# Mutating a minibinder against TsaE

The target is the tRNA threonylcarbamoyladenosine biosynthesis protein TsaE from Gammaproteobacteria.

Target sequence: MSYPETSFFANTPEETAILAQDLASAVSAESSTEAVIYLDGDLGAGKTTFSRYFIQSFGHTGSVKSPTYTLVEPYELSEVSIFHFDLYRLADPEELEFMGIRDYFGEGNIALVEWSEKGGQFLASPDLVISIEITSTGRQFSIQAKSAKGARILQNCKCA

Starting binder: MSRVLRRVRSYRELREAALEAFGRPVVIIVLDGVDPEEVLRVVRENPYKDPKSREELIEHLRRIFAKIGIEILKPFPRIDALSVVLRKRERR

Predicted starting complex, target first:
Amino acid sequence: MSYPETSFFANTPEETAILAQDLASAVSAESSTEAVIYLDGDLGAGKTTFSRYFIQSFGHTGSVKSPTYTLVEPYELSEVSIFHFDLYRLADPEELEFMGIRDYFGEGNIALVEWSEKGGQFLASPDLVISIEITSTGRQFSIQAKSAKGARILQNCKCA
Amino acid sequence: MSRVLRRVRSYRELREAALEAFGRPVVIIVLDGVDPEEVLRVVRENPYKDPKSREELIEHLRRIFAKIGIEILKPFPRIDALSVVLRKRERR
Repeated sequence: MSYPETSFFANTPEETAILAQDLASAVSAESSTEAVIYLDGDLGAGKTTFSRYFIQSFGHTGSVKSPTYTLVEPYELSEVSIFHFDLYRLADPEELEFMGIRDYFGEGNIALVEWSEKGGQFLASPDLVISIEITSTGRQFSIQAKSAKGARILQNCKCA
Repeated sequence: MSRVLRRVRSYRELREAALEAFGRPVVIIVLDGVDPEEVLRVVRENPYKDPKSREELIEHLRRIFAKIGIEILKPFPRIDALSVVLRKRERR
């Protein structure tokens, strides 16, 4: 059985923020707030911009930068921990196993994974895959659910 | 504070200390049994400016960690950084 997919077009960063806020609200509405979200797209596509708005929707008030050298940046918020991964500089995905990657997934944890293809078999399977394509006028988002939880999140998202 | 958050905060602090001590990014991953505060102290006390190669830096790291009974289990070279996995050396 295939899981649902939807599209969202953003002309401006503010419209990216609307998508991120809607998805954050949908994740928060689940009985358990854990989720694994992959963010696909080329350099400059808007992955970190989306991640910033998403993390801020849970109450974060500081800057959000891609954690390129550390591969992961934690955001400990009142009812959830968000782990923002950027695997662009990862050369050998076995490194993730030594970092204890499995500890970043599960109840109470949201994983946002940029450059997920770099992680190979060591990443948890996603609930959602968000693909961002640069167009002449903005950003085309494609959001594919990959699990029953992802499907519920997407179906309850105003962006759908 | 959860174990995962303590681990991630230790990694950030260690990387910052390594950047100061060695002039380049080094990600230091510590396994169970390794005290991150001891690793931090040894890194700060043993700077090594301008290593000529990644291998030279790895050799320096092996020497300083041996002082506290810690070995590099595995180095992970990256495009523009080095990551090392540290474990407690077994007693003879």

All structures and binding effects described here are computed by a model, not measured.

Mutant 1. The starting binder, our first baseline, receives Phe76Tyr and Arg78Leu. Phe76 packs against target Asp92, Glu94, Glu95 and Phe98. Arg78 hydrogen-bonds to the backbone of target Tyr69, touches Leu71 and forms a salt bridge with Glu95. Once these mutations are introduced, the predicted interaction weakens sharply, and the model cannot place the binder reliably. Leucine cannot make arginine's polar contacts, a plausible cause, although the added tyrosine hydroxyl may contribute.

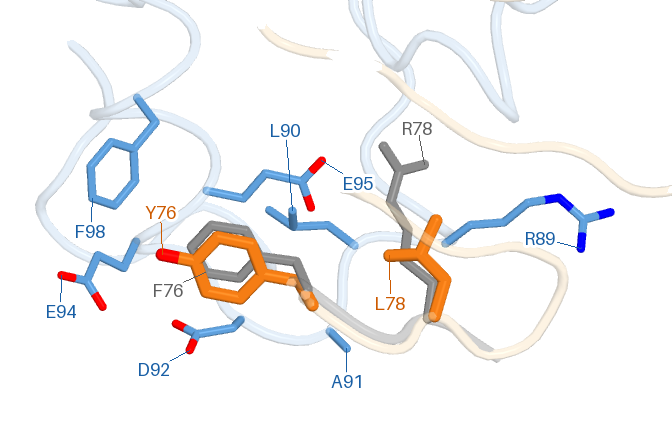
Arg78Leu and Phe76Tyr overlaid on the baseline pose near target Glu94, Glu95 and Phe98, with old side chains gray, new ones orange and target residues blue. Each close-up shows one of several predicted models, with close polar atoms joined by dashes; only those that persist from model to model count as bonds in the text.

Mutant 2. Arg78Phe replaces the same arginine, while Val85Asn alters a strand residue resting on target Phe98. Per the model, the pair probably lowers affinity greatly. Again, no dependable pose emerges. Both mutations look mismatched: a nonpolar ring replaces the partner of an acid, and an amide replaces a hydrophobic contact.

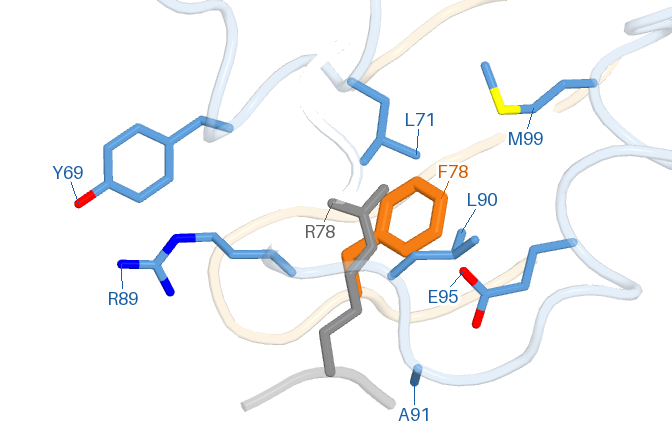
Arg78Phe near target Tyr69, Leu71 and Glu95.

Mutant 3. Arg15Leu changes a first-helix residue lying against target Tyr69, and Leu61Gln changes a third-helix residue with no persistent target contact. Placed in the baseline, they shift predicted binding very favorably. Leu15 still meets Tyr69, and binder Val27 now joins it. Nonpolar packing may suit this ring better than a charged side chain does, though Gln61 could help indirectly. This mutant becomes the baseline.

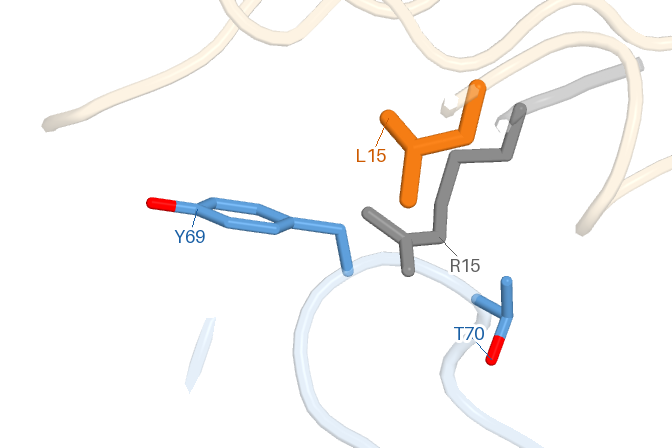
Arg15Leu beside target Tyr69 and Thr70.

Mutant 4. Pro77Phe alters a strand residue that grazes target Ala91, and Val85Ala shortens the contact with target Phe98. With both in place, the modelled interaction weakens. Phe77 still only grazes Ala91, while Ala85 and now binder Lys74 touch Phe98. Alanine may cover the ring less well, or losing proline may loosen the backbone.

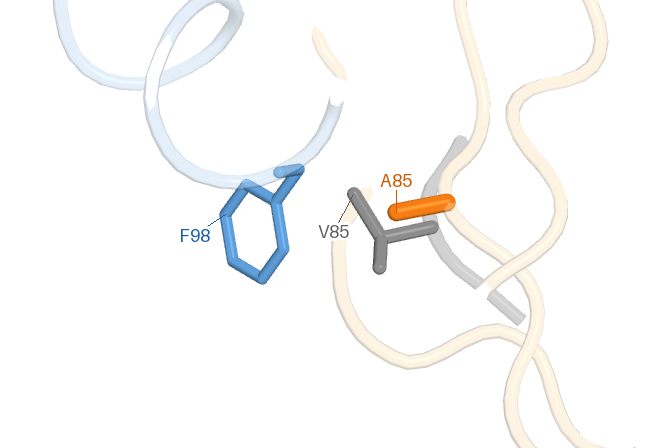
Val85Ala beside target Phe98.

Mutant 5. Arg12Ser removes a helix residue's salt bridge to target Glu73, and Ser83His replaces a strand residue hydrogen-bonded to target Glu95. The model suggests a steep fall in affinity and gives no trustworthy pose. Serine may be too short to reach Glu73, and histidine may crowd Glu95.

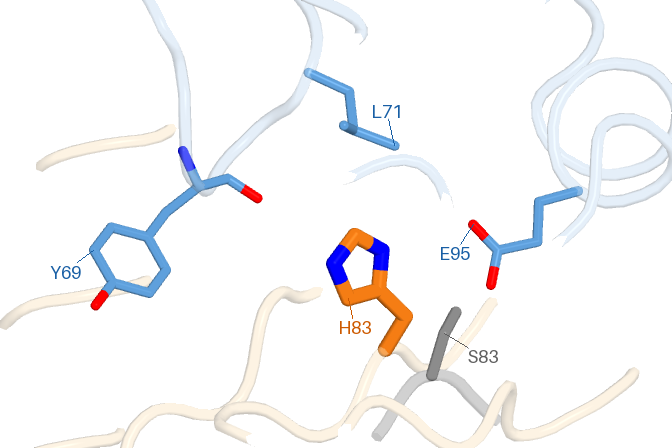
Ser83His near target Tyr69, Leu71 and Glu95.

Mutant 6. Leu5Val trims a helix residue packed against target Pro74, Glu76 and Phe83, and Arg12Gln revisits the salt bridge to target Glu73. Together they shift predicted binding favorably. Val5 keeps all three contacts, and Gln12 hydrogen-bonds to Glu73. Position 12 therefore seems to need polar reach more than charge, although the gain could belong to either mutation. Both enter the baseline.

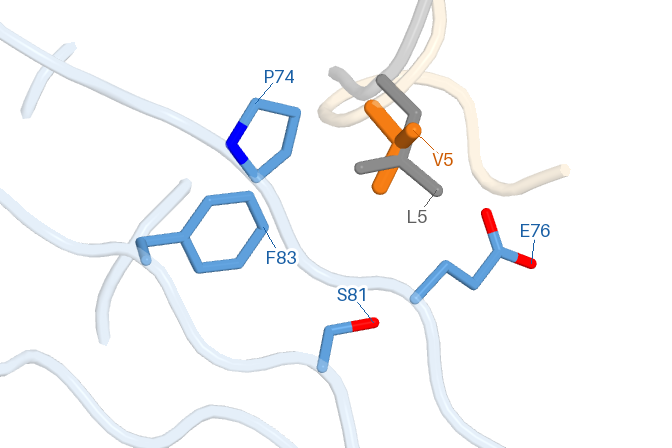
Leu5Val against target Pro74, Glu76 and Phe83.

Mutant 7. Leu31Gln changes a loop residue touching target Phe98, alongside Glu13Arg, Glu38Ala and Lys52Arg, at positions without lasting target contacts. Once all four are introduced, the computed interaction strengthens. Gln31 hydrogen-bonds to the Phe98 backbone, and binder Ser2 gains a hydrogen bond to target Glu76. These bonds may help, as may the binder's more positive charge opposite an acidic surface. All four are carried forward.

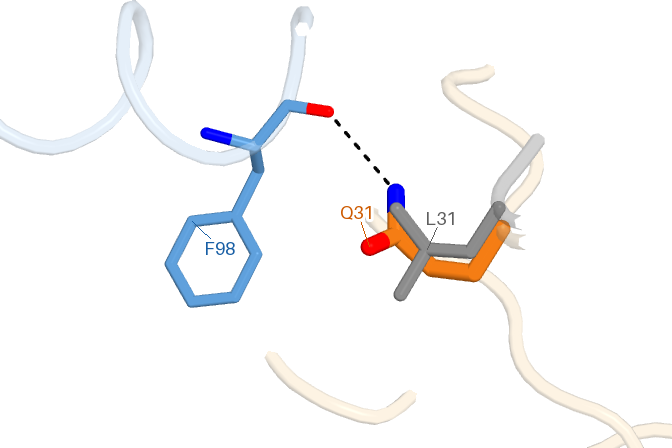
Leu31Gln beside target Phe98.

Mutant 8. Ser2Asn alters a residue that hydrogen-bonds to target Glu76 through both backbone and side chain, and Val85Trp enlarges the contact with target Phe98. According to the model, affinity probably drops substantially. Asn2 keeps only the backbone bond. Trp85 still touches Phe98, but binder Gln31 loses its bond there, suggesting that the bulky ring disturbs the local fit.

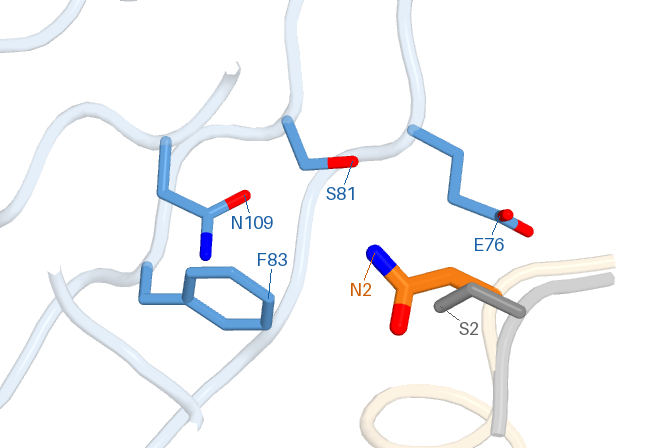
Ser2Asn near target Glu76, Ser81 and Phe83.

Mutant 9. Ser2Val, Arg3Lys, Ile29Ala and Ala81Val are combined. On the target, Ser2 bonds to Glu76, Arg3 pairs with Asp103, Ile29 packs against Glu95, Phe98 and Met99, and Ala81 touches Tyr69. The set shifts predicted binding very unfavorably. Val81 retains its contact, but Val2 merely brushes Glu76, and Lys3 and Ala29 disengage. Scattered new contacts apparently cannot compensate, and the space left by Ile29 is one plausible culprit.

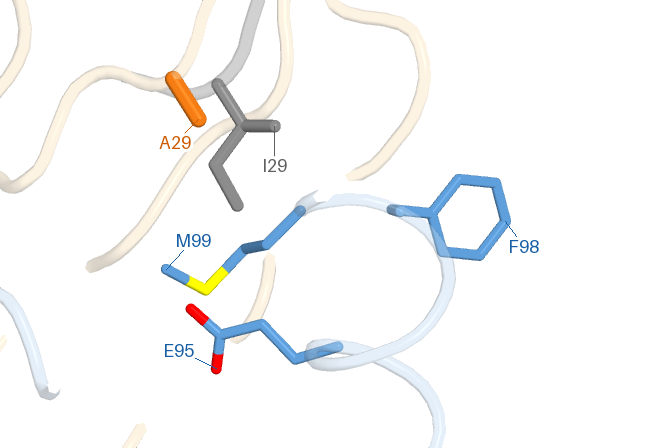
Ile29Ala opposite target Glu95, Phe98 and Met99.

Mutant 10. The mutations are Arg7Leu, Arg9Glu, Pro25Val and Gln31Val. Arg7 pairs with target Asp103 and bonds to the backbones of Met99 and Gly100. Arg9 pairs with target Glu73 and touches Pro74, Pro25 rests on target Tyr69, and Gln31 bonds to target Phe98. With these changes, the predicted interaction weakens markedly. Val25 keeps its contact, but Leu7 and Glu9 lose theirs, Val31 scarcely reaches Phe98, and binder Ser2 releases target Glu76. Repulsion between Glu9 and the target's acids likely adds to these losses.

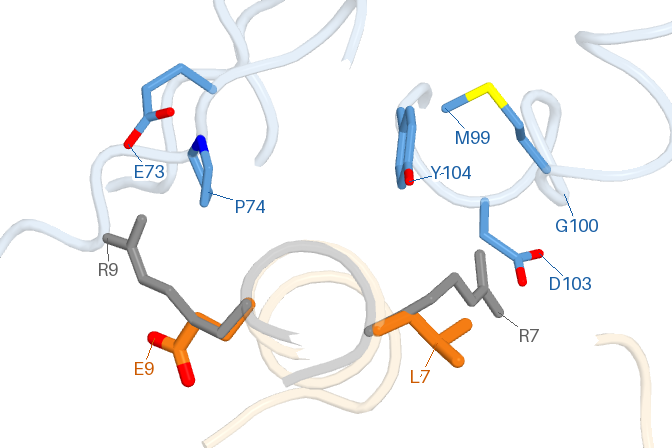
Arg7Leu and Arg9Glu near target Glu73, Pro74 and Asp103.

Mutant 11. Ser2Ala removes the hydroxyl bonded to target Glu76, and Leu73Phe enlarges a strand residue packed on target Phe98. Per the model, they probably lower affinity. Ala2 makes only a glancing contact, while Phe73 stays on Phe98. Either the lost hydrogen bonds or the added bulk could be responsible.

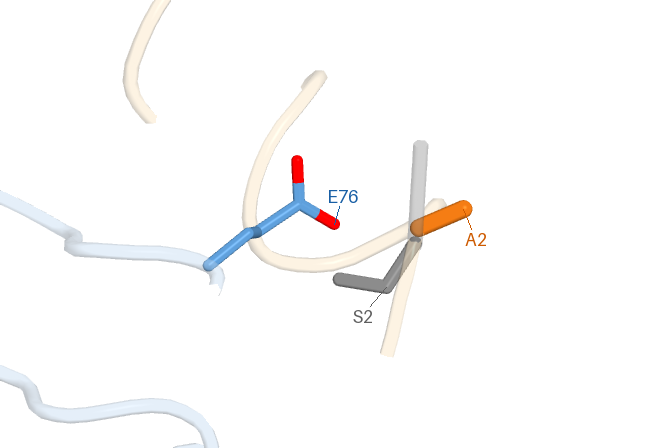
Ser2Ala beside target Glu76.

Mutant 12. Arg7Leu returns, removing the partner of target Asp103, now with Ile29Tyr at the strand position facing target Glu95, Phe98 and Met99. The pair leaves predicted binding about where it was, and the baseline stands. Leu7 just grazes Met99, and binder Ser2, Tyr11 and Gln31 also lose contacts. Tyr29 packs against Glu95 and Met99 and hydrogen-bonds to Glu95, perhaps offsetting these losses. Arg7 thus appears replaceable, at least in this combination.

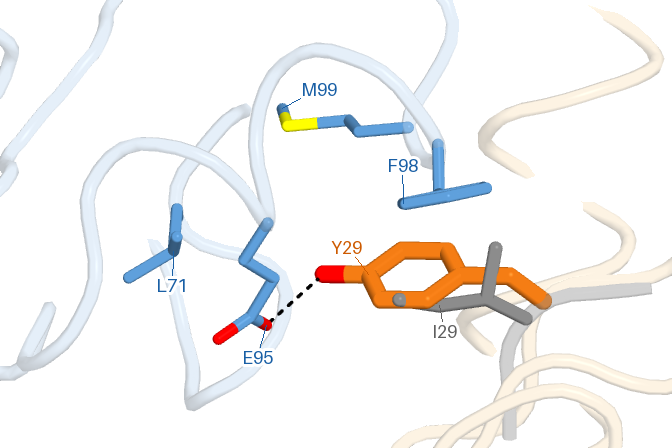
Ile29Tyr among target Leu71, Glu95, Phe98 and Met99.

Mutant 13. Val4Asp changes a helix residue packed against target Phe83, Asp103 and Tyr104, and Val27Asn changes a strand residue on target Tyr69. Once they are introduced, the modelled interaction weakens. Asp4 bonds to target Asn109 but leaves Asp103, as does binder Arg3, and Asn27 touches the target only lightly. Polar groups probably suit these aromatic patches poorly, especially an acid beside Asp103.

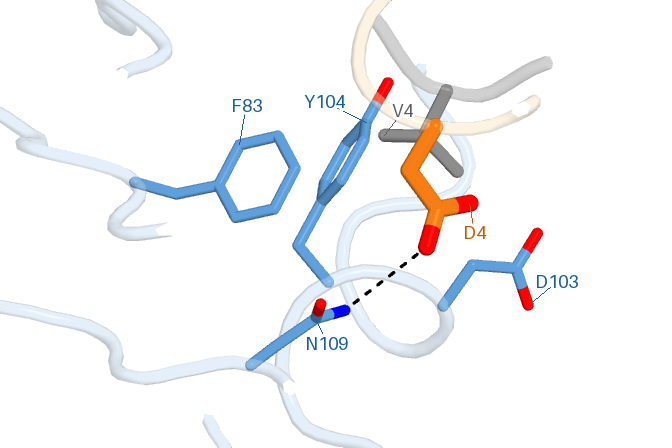
Val4Asp near target Phe83, Asp103, Tyr104 and Asn109.

Mutant 14. Arg78Gln alters the loop residue linking target Tyr69, Leu71 and Glu95, and Ser83Pro removes a hydroxyl bonded to Glu95. The model points to lower affinity. Gln78 hydrogen-bonds to Glu95 and touches target Ala91 but misses Tyr69. Pro83 only packs against Glu95, and binder Asp80 loses its salt bridge to target Arg89. Proline may distort the strand and adjoining loop.

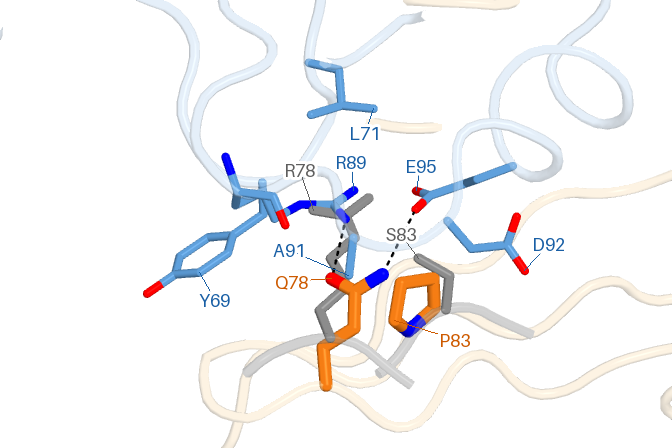
Arg78Gln and Ser83Pro near target Tyr69, Arg89 and Glu95.

Mutant 15. Arg78Gln now accompanies Val4Leu, Tyr11Met and Ile29Leu. On the target, Val4 touches Phe83, Asp103 and Tyr104, Tyr11 touches Met99, and Ile29 touches Glu95, Phe98 and Met99. The four leave predicted binding essentially unchanged and are not adopted. Both leucines preserve their contacts, Met11 moves to target Thr70, and binder Ser2 and Arg3 each lose a polar contact. Gln78 bonds to both Glu95 and the Tyr69 backbone, suggesting that hydrogen bonding can substitute for charge here, and that proline was mutant 14's greater problem.

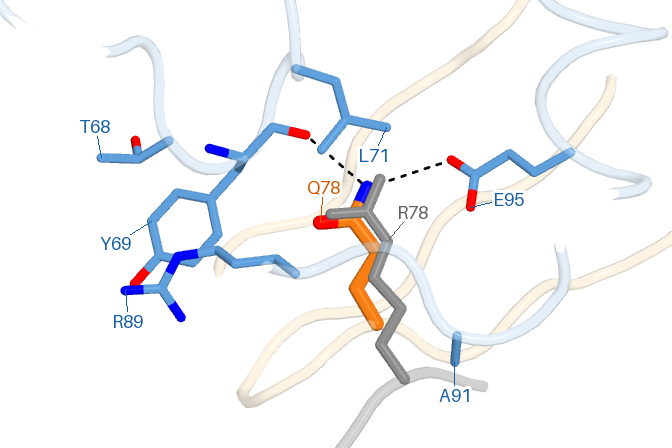
Arg78Gln near target Tyr69, Leu71 and Glu95.

Mutant 16. Arg78Val removes the polar links to target Tyr69 and Glu95, and Val85Leu lengthens the residue on target Phe98. With both introduced, the predicted interaction weakens greatly. Val78 touches only target Arg89. Leu85 remains on Phe98, but binder Gln31 and Leu73 lose hold of that residue. Missing polar bonds and crowding around Phe98 may both contribute.

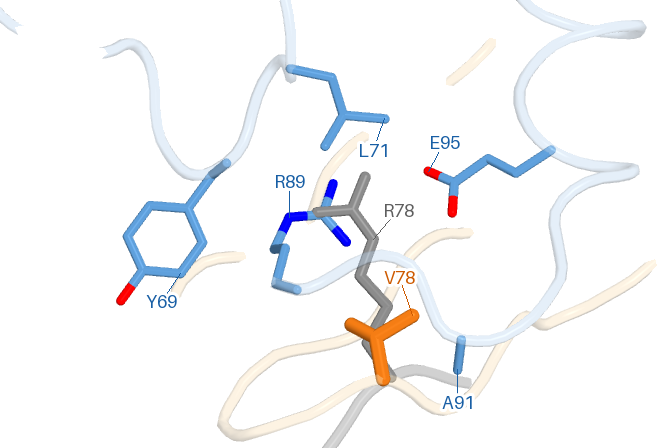
Arg78Val near target Tyr69, Arg89 and Glu95.

The best design is mutant 7, which carries Leu5Val, Arg12Gln, Glu13Arg, Arg15Leu, Leu31Gln, Glu38Ala, Lys52Arg and Leu61Gln. It is predicted to bind far better than the starting binder, with a confidently modelled interface.

Final binder: MSRVVRRVRSYQRLLEAALEAFGRPVVIIVQDGVDPEAVLRVVRENPYKDPRSREELIEHQRRIFAKIGIEILKPFPRIDALSVVLRKRERR

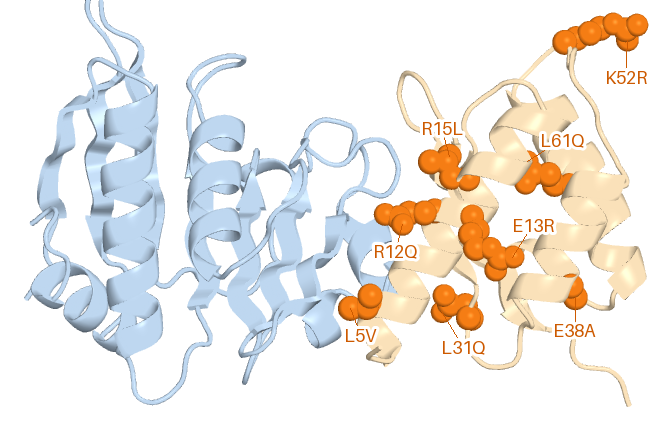
The final complex, with the target pale blue, the binder pale orange and side chains that differ from the start as orange spheres.

Because every mutant combines mutations, preferences at single positions remain inferences. The predictions favor nonpolar cover for the target's rings: binder Val4, Val5 and Val8 over target Pro74, Phe83 and Tyr104; binder Leu15, Pro25, Val27 and Ala81 around target Tyr69; and binder Leu73, Phe76 and Val85 around target Phe98. Binder position 29 appears to need bulk, accepting isoleucine, leucine or tyrosine, whereas every mutant that replaces Val85 fares worse.

The predictions also favor hydrogen-bond donors facing the target's acids: binder Arg78 (or possibly glutamine) and Ser83 at target Glu95, binder Arg9 and Gln12 at target Glu73, and binder Ser2 at target Glu76. The side-chain bonds of binder Ser2, Arg3, Arg7 and Gln31 seem more expendable. The combinations the model disfavors suggest avoiding nonpolar residues at binder position 78, acids at 4 or 9, alanine at 29, and histidine or proline at 83.